The target is a RiboL-PSP-HEPN domain-containing protein from Cupriavidus taiwanensis: MVYEFFFAFSRMELALKERRLLEHEKEDAKAKPGWSAFVEMFEADYVQSAEGMALIEARPKCQFVGPDQSLVWRELRADPNRSELANTVDALQVVRNNLFHGGKHGEKSWDDPERIDRLLTLGKVVLQQLANLHDDIRAEFLDEV

The starting design is a 74-residue minibinder: QLRLLRAFLEFIRRNLPNLTLEAFKPVFQIFLELARAFREEGDDDEEALEEIMEAFFDAFIEFLRQHRRKRRKQ

Predicted structure:
């Protein structure tokens, strides 16, 4: 399940790059997938799904600045001042990044197989839903090879 | 140690043109296990680890891009 989710996430990021939705558009900048550009383009038309809502409500943990600039793990909470798409993308990115955290310094949910399977399953469904927002992005996402 | 993880990342980057899609799954699994082990050992260089992880994400995306270009030339 972990590799399948990571593979799907990476296919989506490749689709963003192929469509020139980039993090930085200046000449000579690294060509990185631009989730913010994706959100800006589609947030007005995005309709939140049950799976997107469930992913946000699962509250995957993220690092925040804590006391004395320490790093603390807290549940990601939806920001009501941002669009539904923005909050959904944030949750997906947190799930992808948490694949690489152990139990000592990171999301303890990776020690709970049922929670992990749920997060990864929701994330895969949501990735496909986001890819479907544009035919060309969908085509790039479905091209697994 | 982060040095081992960096060395494995450089091995991946050097061998991108020769990796098959099926071979990348075990490569991913090794990288995942190494990254998790370094965090569990209490190595507190989180910024360096995040840089290595982002470089790995970029390498895998480039692998997919190169693999698709080779397939499309058939």
């Amino acid at each position: 399940m972990v590799y399948e989710f990571f593979f799907a996430f990476s296919r989506m990021e490749l689709a963003l790059k192929e469509r020139r939705l980039l993090e930085h558009e200046k000449e000579d900048a690294k060509a990185k997938p631009g989730w913010s550009a994706f959100v800006e383009m589609f947030e007005a038309d995005y309709v939140q799904s049950a799976e997107g809502m469930a992913l946000i409500e699962a509250r995957p943990k993220c690092q925040f600045v804590g006391p004395d600039q320490s790093l603390v793990w807290r549940e990601l909470r939806a920001d009501p001042n941002r669009s539904e798409l923005a909050n959904t993308v944030d949750a997906l990115q947190v799930v992808r990044n948490n694949l690489f955290h152990g139990g000592k310094h990171g999301e303890k949910s990776w020690d709970d197989p049922e929670r992990i399977d749920r997060l990864l399953t929701l994330g895969k469904v949501v990735l496909q839903q986001l890819a479907n927002l544009h035919d060309d992005i969908r085509a790039e996402f479905l091209d697994e090879v | 140690q982060l040095r081992l993880l960096r060395a494995f990342l450089e091995f991946i980057r050097r061998n991108l043109p020769n990796l098959t899609l099926e071979a990348f799954k075990p490569v991913f699994q090794i990288f995942l296990e190494l990254a998790r082990a370094f965090r569990e050992e209490g190595d507190d260089d989180e910024e360096a680890l995040e840089e290595i992880m982002e470089a790995f994400f970029d390498a895998f995306i480039e692998f997919l891009r190169q693999h698709r270009r080779k397939r499309r030339k058939q």

The site combines the target's helical residues around Phe6 and Phe100, the loop from His101, and the tail ending at Val145. The binder faces it with helices 2 and 3. All structures and binding outcomes here come from computation, not measurement. Each round makes swaps in the baseline, the best design so far, and these carry forward only where stated.

## Round 1

What happens on changing leucine 32 to arginine, phenylalanine 60 to histidine and lysine 70 to glutamine?

Predicted affinity rises, and this becomes the baseline. On helix 2, Arg32 keeps leucine's packing on the target's Leu99 and Phe100, reaches Val2 and hydrogen-bonds to the Leu99 backbone. On helix 3, His60 preserves the ring's packing while adding hydrogen bonds to the target's Tyr3 and Ser10. Position 70 makes no lasting contact. Either polar addition could explain the gain.

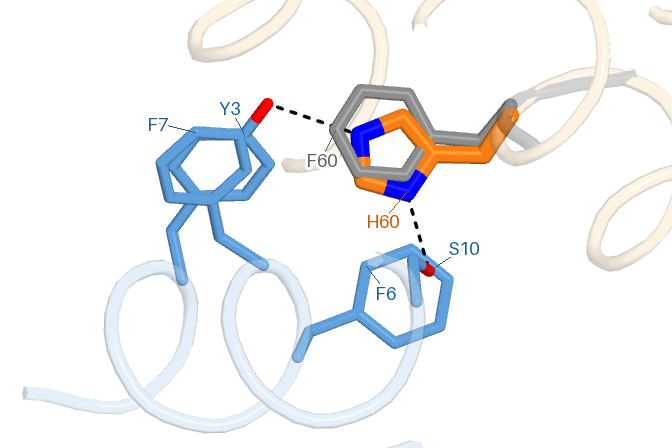
Phenylalanine 60 to histidine beside Tyr3, Phe6, Phe7 and Ser10, with the old side chain gray, the new orange and target residues blue. Dashes in these pictures mark polar contacts in a single prediction; only those that persist from model to model count as bonds in the text.

## Round 2

How does the binder fare with leucine 21 to isoleucine, lysine 25 to tyrosine and arginine 32 to methionine?

The predicted effect is strongly negative. Ile21 loses the target's Val145, while Tyr25 meets Tyr3 as lysine did. Met32 gives up Val2 and the backbone hydrogen bond, and neighboring binder residues leave Phe100, suggesting that helix 2 sits less snugly.

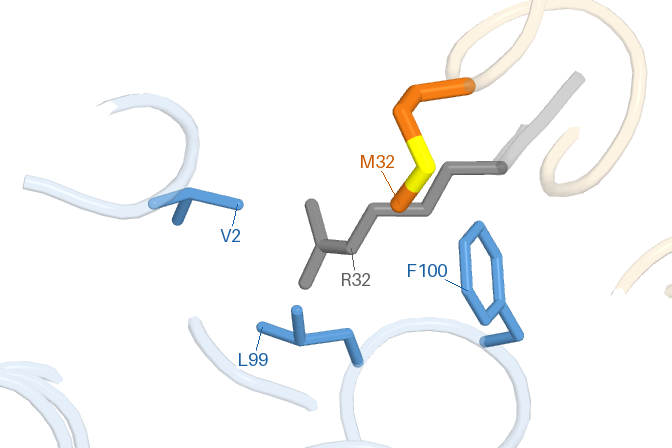
Arginine 32 to methionine near the target's Val2, Leu99 and Phe100.

## Round 3

What follows from phenylalanine 28 to tyrosine, phenylalanine 31 to tyrosine and methionine 53 to glutamate?

Predicted affinity falls sharply, and no reliable bound arrangement emerges. All three original residues touch the target's Phe100. Hydroxyls and a charge may be costly around that nonpolar ring, though the new contacts are unknown.

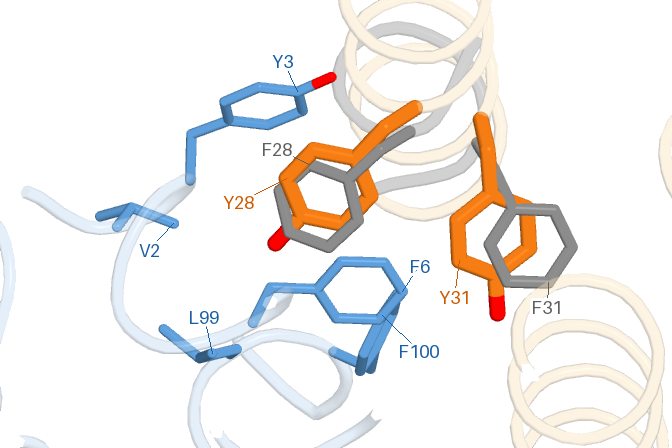
Phenylalanines 28 and 31 to tyrosine, with the target's Val2, Tyr3, Phe6, Leu99 and Phe100.

## Round 4

What comes of phenylalanine 28 to tyrosine, glutamate 40 to aspartate and isoleucine 61 to threonine?

The combination is computed to be unfavorable. Tyr28 retains phenylalanine's contacts with the target's Val2, Tyr3, Phe6 and Phe100, and Asp40 adds backbone hydrogen bonds to Lys104 and His105. The smaller Thr61 keeps Ser10 but loses Glu13 and Leu14, a plausible cost.

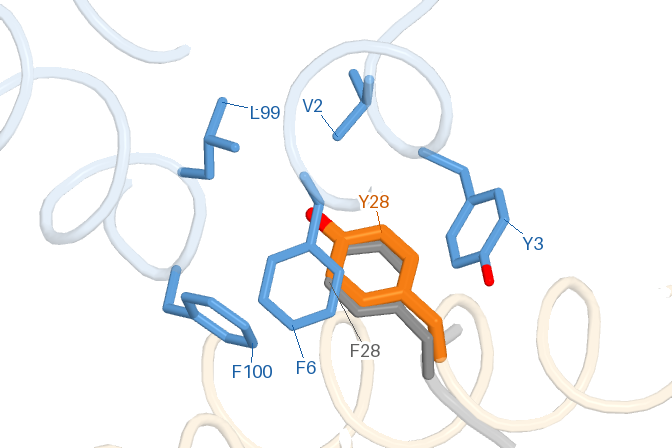
Phenylalanine 28 to tyrosine among the target's Val2, Tyr3, Phe6, Leu99 and Phe100.

## Round 5

What is the effect of arginine 39 to lysine and glutamate 46 to serine?

Predicted affinity holds about steady. Lys39 drops arginine's hydrogen bonds to the target's Phe100 backbone and His101, while Ser46 gains contact with Leu71. Those bonds appear dispensable, unless the new packing compensates.

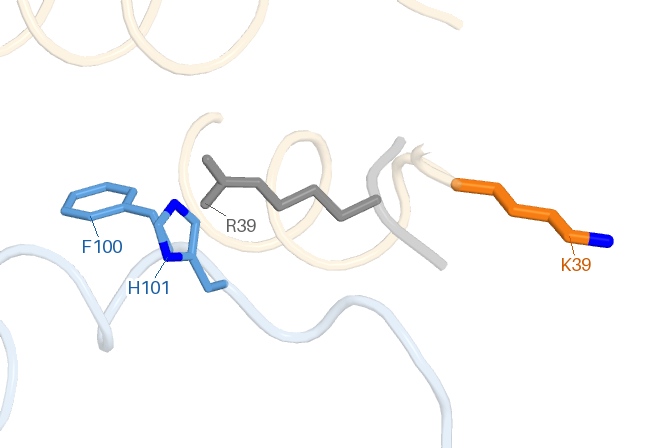
Arginine 39 to lysine beside the target's Phe100 and His101.

## Round 6

Where do glutamate 40 to leucine and leucine 64 to alanine lead?

The predicted effect is heavily negative. Position 40 shifts from the target's Gly103 to His105. On helix 3, Ala64 keeps Val145 but cannot reach Phe7, Ser10 or Arg11, probably leaving a gap that leucine filled.

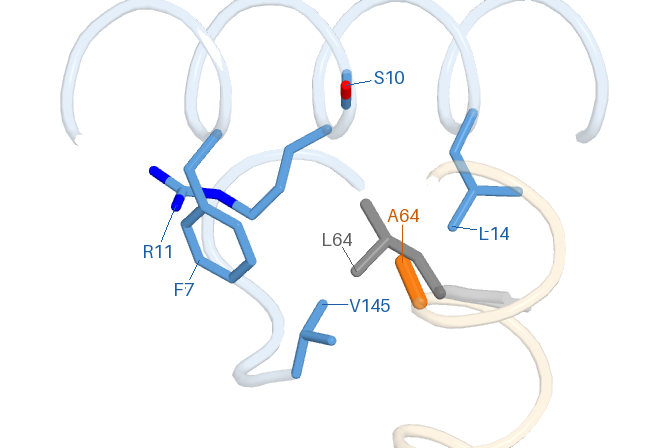
Leucine 64 to alanine near the target's Phe7, Ser10, Arg11, Leu14 and Val145.

## Round 7

How do phenylalanine 28 to alanine and phenylalanine 57 to methionine affect the design?

Predicted affinity falls steeply. Met57 still packs against the target's Phe6, Arg96 and Phe100, but Ala28 loses every contact its ring made. The uncovered hydrophobic patch is the likelier cause.

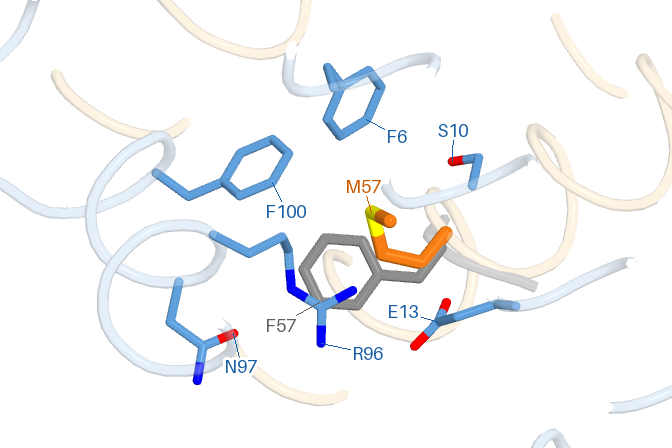
Phenylalanine 57 to methionine near the target's Phe6, Arg96 and Phe100.

## Round 8

What results from lysine 25 to arginine, arginine 32 to glutamate and glycine 42 to alanine?

These swaps are computed to be highly unfavorable. Position 25 still meets the target's Tyr3, and loop position 42 loses only a glancing touch on His105. Glu32 retains just Phe100: it is shorter than arginine and cannot donate a hydrogen bond to the Leu99 backbone. The binder's His60 also loses Tyr3.

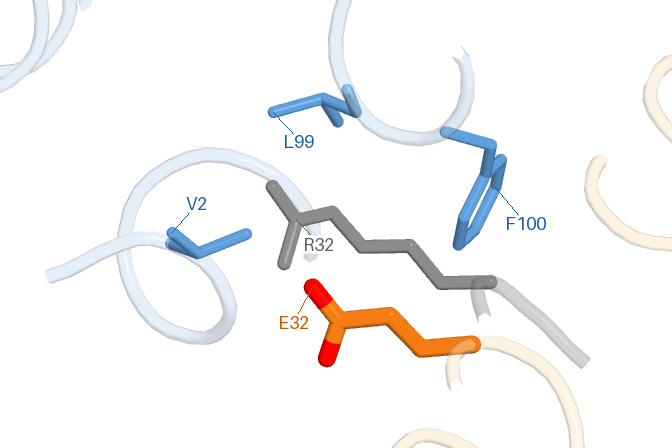
Arginine 32 to glutamate beside the target's Val2, Leu99 and Phe100.

## Round 9

What about phenylalanine 57 to leucine with isoleucine 61 to glutamate?

Predicted affinity falls a long way. Leu57 loses the target's Phe100, as do the binder's Ala35 and Phe56. Glu61 forms a salt bridge with the target's Lys17 but leaves Ser10 and Glu13. The charge pair seems a poor trade for nonpolar packing.

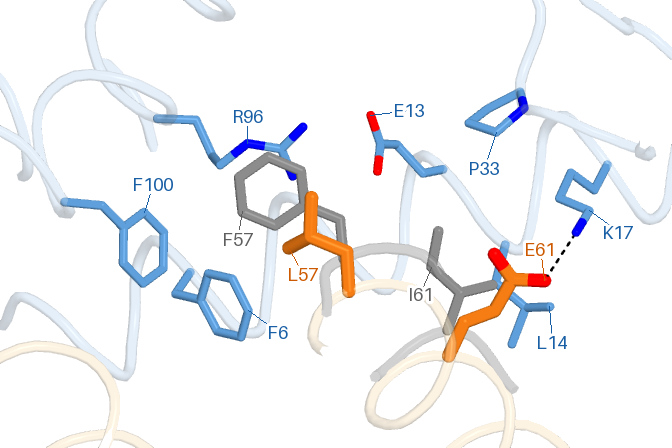
Isoleucine 61 to glutamate and phenylalanine 57 to leucine, near the target's Phe6, Leu14, Lys17 and Phe100.

## Round 10

How does the design respond to arginine 39 to methionine, phenylalanine 56 to tyrosine and phenylalanine 57 to alanine?

The predicted effect is severely negative. Met39 touches the target's His101 without arginine's hydrogen bonds. Tyr56 and Ala57 both lose Phe100, and Ala57 only grazes Phe6 and Arg96. Since round 5 tolerates losing those bonds, the thinner packing is more suspect.

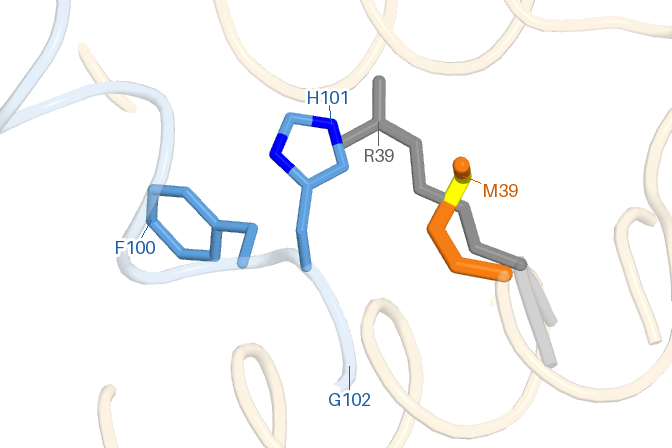
Arginine 39 to methionine by the target's Phe100, His101 and Gly102.

## Round 11

What happens with arginine 39 to histidine and leucine 64 to isoleucine?

The pair is computed to be favorable and joins the baseline. His39 trades arginine's hydrogen bonds for one to the target's Gly102 backbone, its ring lying along His101, Gly102 and Lys104. Ile64 keeps Phe7, Ser10 and Val145 and exchanges Arg11 for Leu14, a natural hydrophobic partner. Either swap may be responsible.

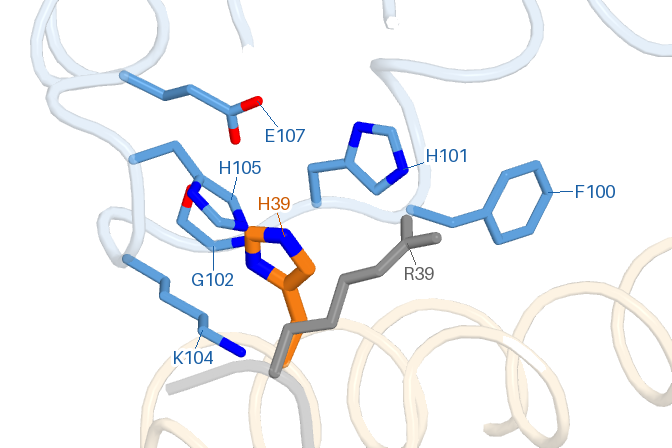
Arginine 39 to histidine near the target's His101, Gly102 and Lys104.

## Round 12

What do phenylalanine 28 to isoleucine and arginine 32 to tryptophan do?

Predicted affinity falls substantially. Trp32 reproduces arginine's contacts, including the backbone hydrogen bond, but Ile28 no longer reaches the target's Val2 or Phe100. The binder's Arg36 also loses the target's His101, so the damage may extend along helix 2.

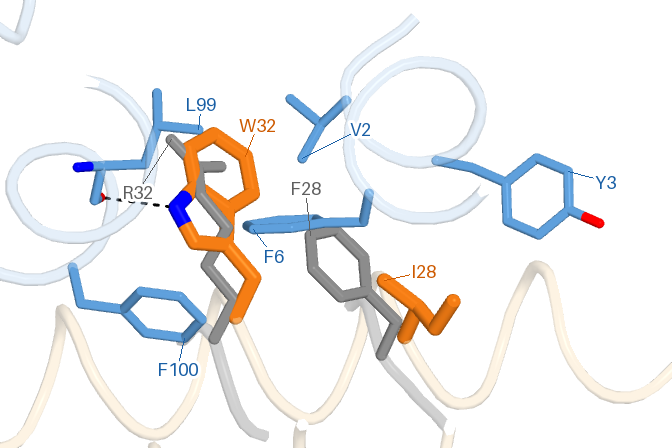
Arginine 32 to tryptophan and phenylalanine 28 to isoleucine, with the target's Val2, Tyr3, Phe6, Leu99 and Phe100.

## Round 13

What follows from methionine 53 to threonine and phenylalanine 57 to leucine?

The predicted effect is roughly neutral. Thr53 loses the target's Asn97 but keeps Phe100, and Leu57 retains Phe6, Arg96 and Phe100. Leucine can apparently serve here, which casts suspicion on the binder's Glu61 in round 9, although the baseline differs.

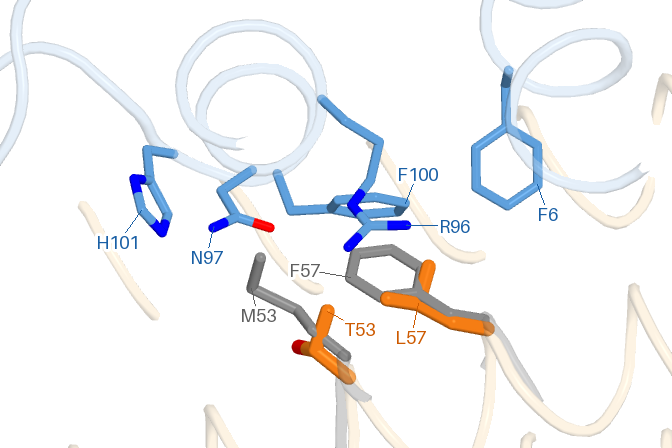
Phenylalanine 57 to leucine and methionine 53 to threonine, near the target's Phe6, Arg96, Asn97 and Phe100.

## Round 14

How do phenylalanine 28 to isoleucine and arginine 71 to glutamate fare?

Their predicted effect is negative. Ile28 gains the target's Phe7 but again loses Val2 and Phe100, and the binder's His60 parts from Tyr3. Near the end of helix 3, Glu71 loses the target's Val145 and may be repelled by the acidic tail.

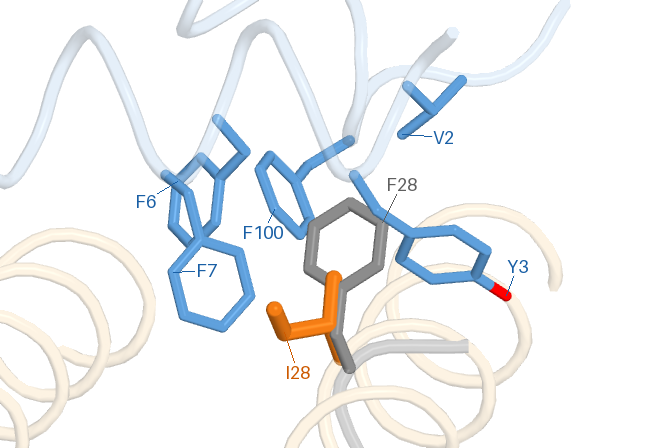
Phenylalanine 28 to isoleucine among the target's Val2, Tyr3, Phe6, Phe7 and Phe100.

## Round 15

What comes of phenylalanine 56 to methionine and arginine 71 to phenylalanine?

Predicted affinity falls. Met56 keeps the target's Phe6 but loses Phe100, while Phe71 merely brushes Val145, where arginine packed. Reduced packing at either spot could account for it.

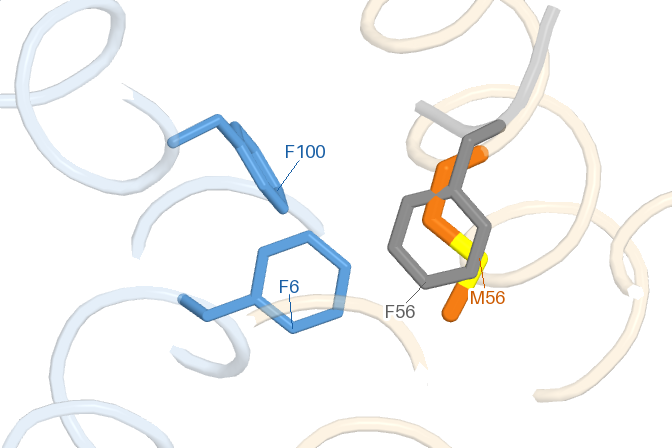
Phenylalanine 56 to methionine beside the target's Phe6 and Phe100.

## Round 16

Where do phenylalanine 28 to tryptophan and phenylalanine 57 to aspartate leave the design?

They are computed to be very unfavorable. Trp28 keeps its predecessor's partners. Asp57 forms a salt bridge with the target's Arg96 but loses Phe100. Placing a charge among aromatic rings probably costs more than the bridge returns, though tryptophan's bulk may contribute.

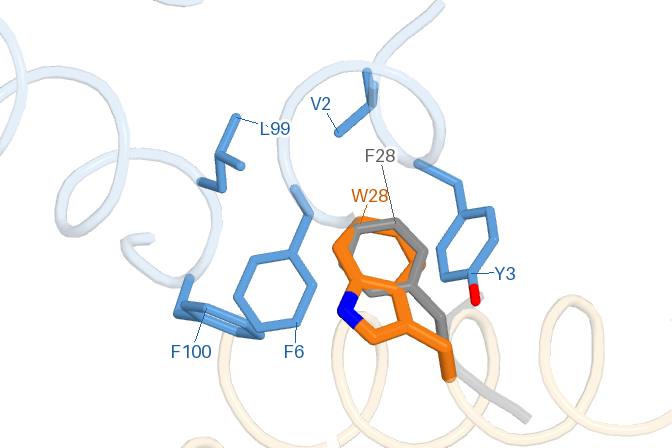
Phenylalanine 28 to tryptophan against the target's Val2, Tyr3, Phe6, Leu99 and Phe100.

## Round 17

What is the effect of phenylalanine 28 to leucine, arginine 32 to leucine and histidine 60 to tryptophan?

A large fall in affinity is predicted. Leu28 loses the target's Val2 and Phe100, and Leu32 loses Val2 and Leu99. Trp60 still hydrogen-bonds to Ser10 but leaves Tyr3. Hydrophobic character alone seems insufficient without the reach and shape to match.

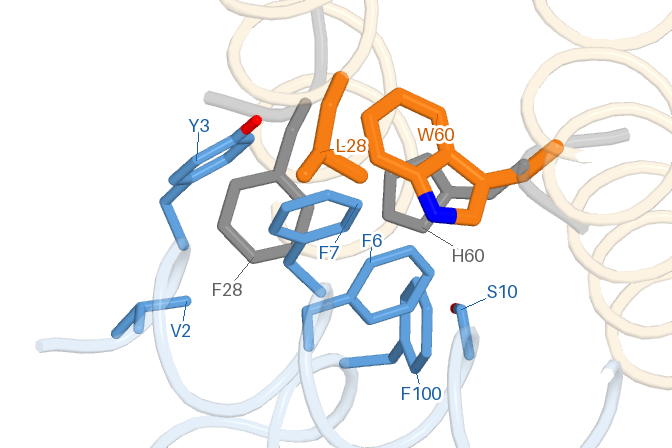
Histidine 60 to tryptophan and phenylalanine 28 to leucine, near the target's Val2, Tyr3, Phe6, Ser10 and Phe100.

## Round 18

What results from phenylalanine 28 to valine, glutamate 50 to aspartate and glutamate 54 to asparagine?

The predicted effect is strongly negative. Asp50 gains a hydrogen bond to the target's His101, and Asn54 replaces a salt bridge to the target's Lys32 with a hydrogen bond to Arg96. Val28 falls short of Val2 and Phe100, a loss these bonds apparently cannot offset.

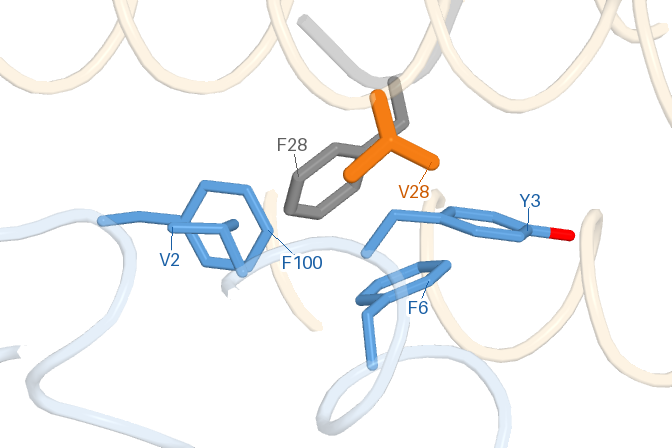
Phenylalanine 28 to valine beside the target's Val2, Tyr3, Phe6 and Phe100.

## Round 19

How does the binder respond to arginine 36 to glutamine and glutamate 50 to asparagine?

Predicted affinity is essentially unchanged. Gln36 keeps the target's Phe100 and moves its backbone hydrogen bond from His101 to Leu99, perhaps an even exchange. Position 50 stays peripheral, skimming His101 instead of Gln63.

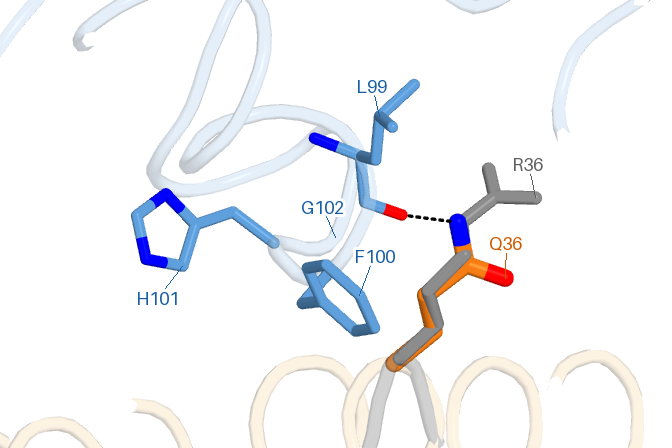
Arginine 36 to glutamine near the target's Leu99, Phe100, His101 and Gly102.

## What the target wants

The best design comes from round 11 and has a confidently predicted interface. It carries Arg32, His39, His60, Ile64 and Gln70: QLRLLRAFLEFIRRNLPNLTLEAFKPVFQIFRELARAFHEEGDDDEEALEEIMEAFFDAHIEFIRQHRRQRRKQ

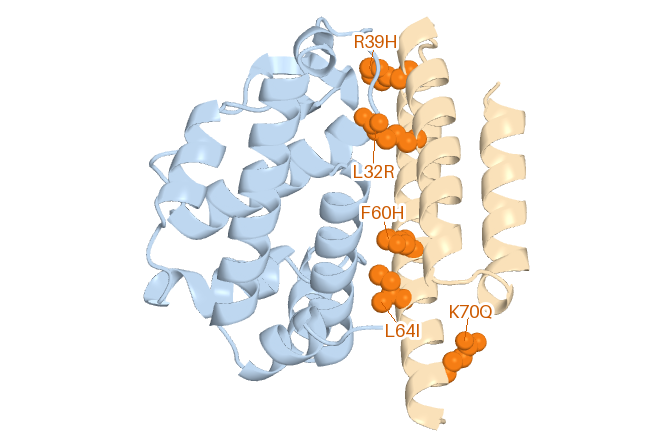
The final complex, with the target pale blue, the binder pale orange and side chains that differ from the start as orange spheres.

The predictions favor close hydrophobic packing around the target's Phe6 and Phe100, supplied by the binder's Phe28, Phe31, Phe56 and a large nonpolar residue at 57, either phenylalanine or leucine. Every design replacing Phe28 does worse, though always with other swaps present. Isoleucines at binder positions 61 and 64 suit the stretch around the target's Ser10 and Leu14.

Polar side chains are favored where they both pack and hydrogen-bond: the binder's Arg32 at the target's Leu99 backbone, His60 at Tyr3 and Ser10, and His39 at the Gly102 backbone. The binder's Arg68 and Arg72 complement the acidic tail, though neither is varied, while positions 36, 46, 50 and 53 tolerate some change.

The predictions argue against shrinking binder residues 28 or 64, putting alanine at 57, and placing acidic side chains at 32, 57 or 61, even when a salt bridge forms.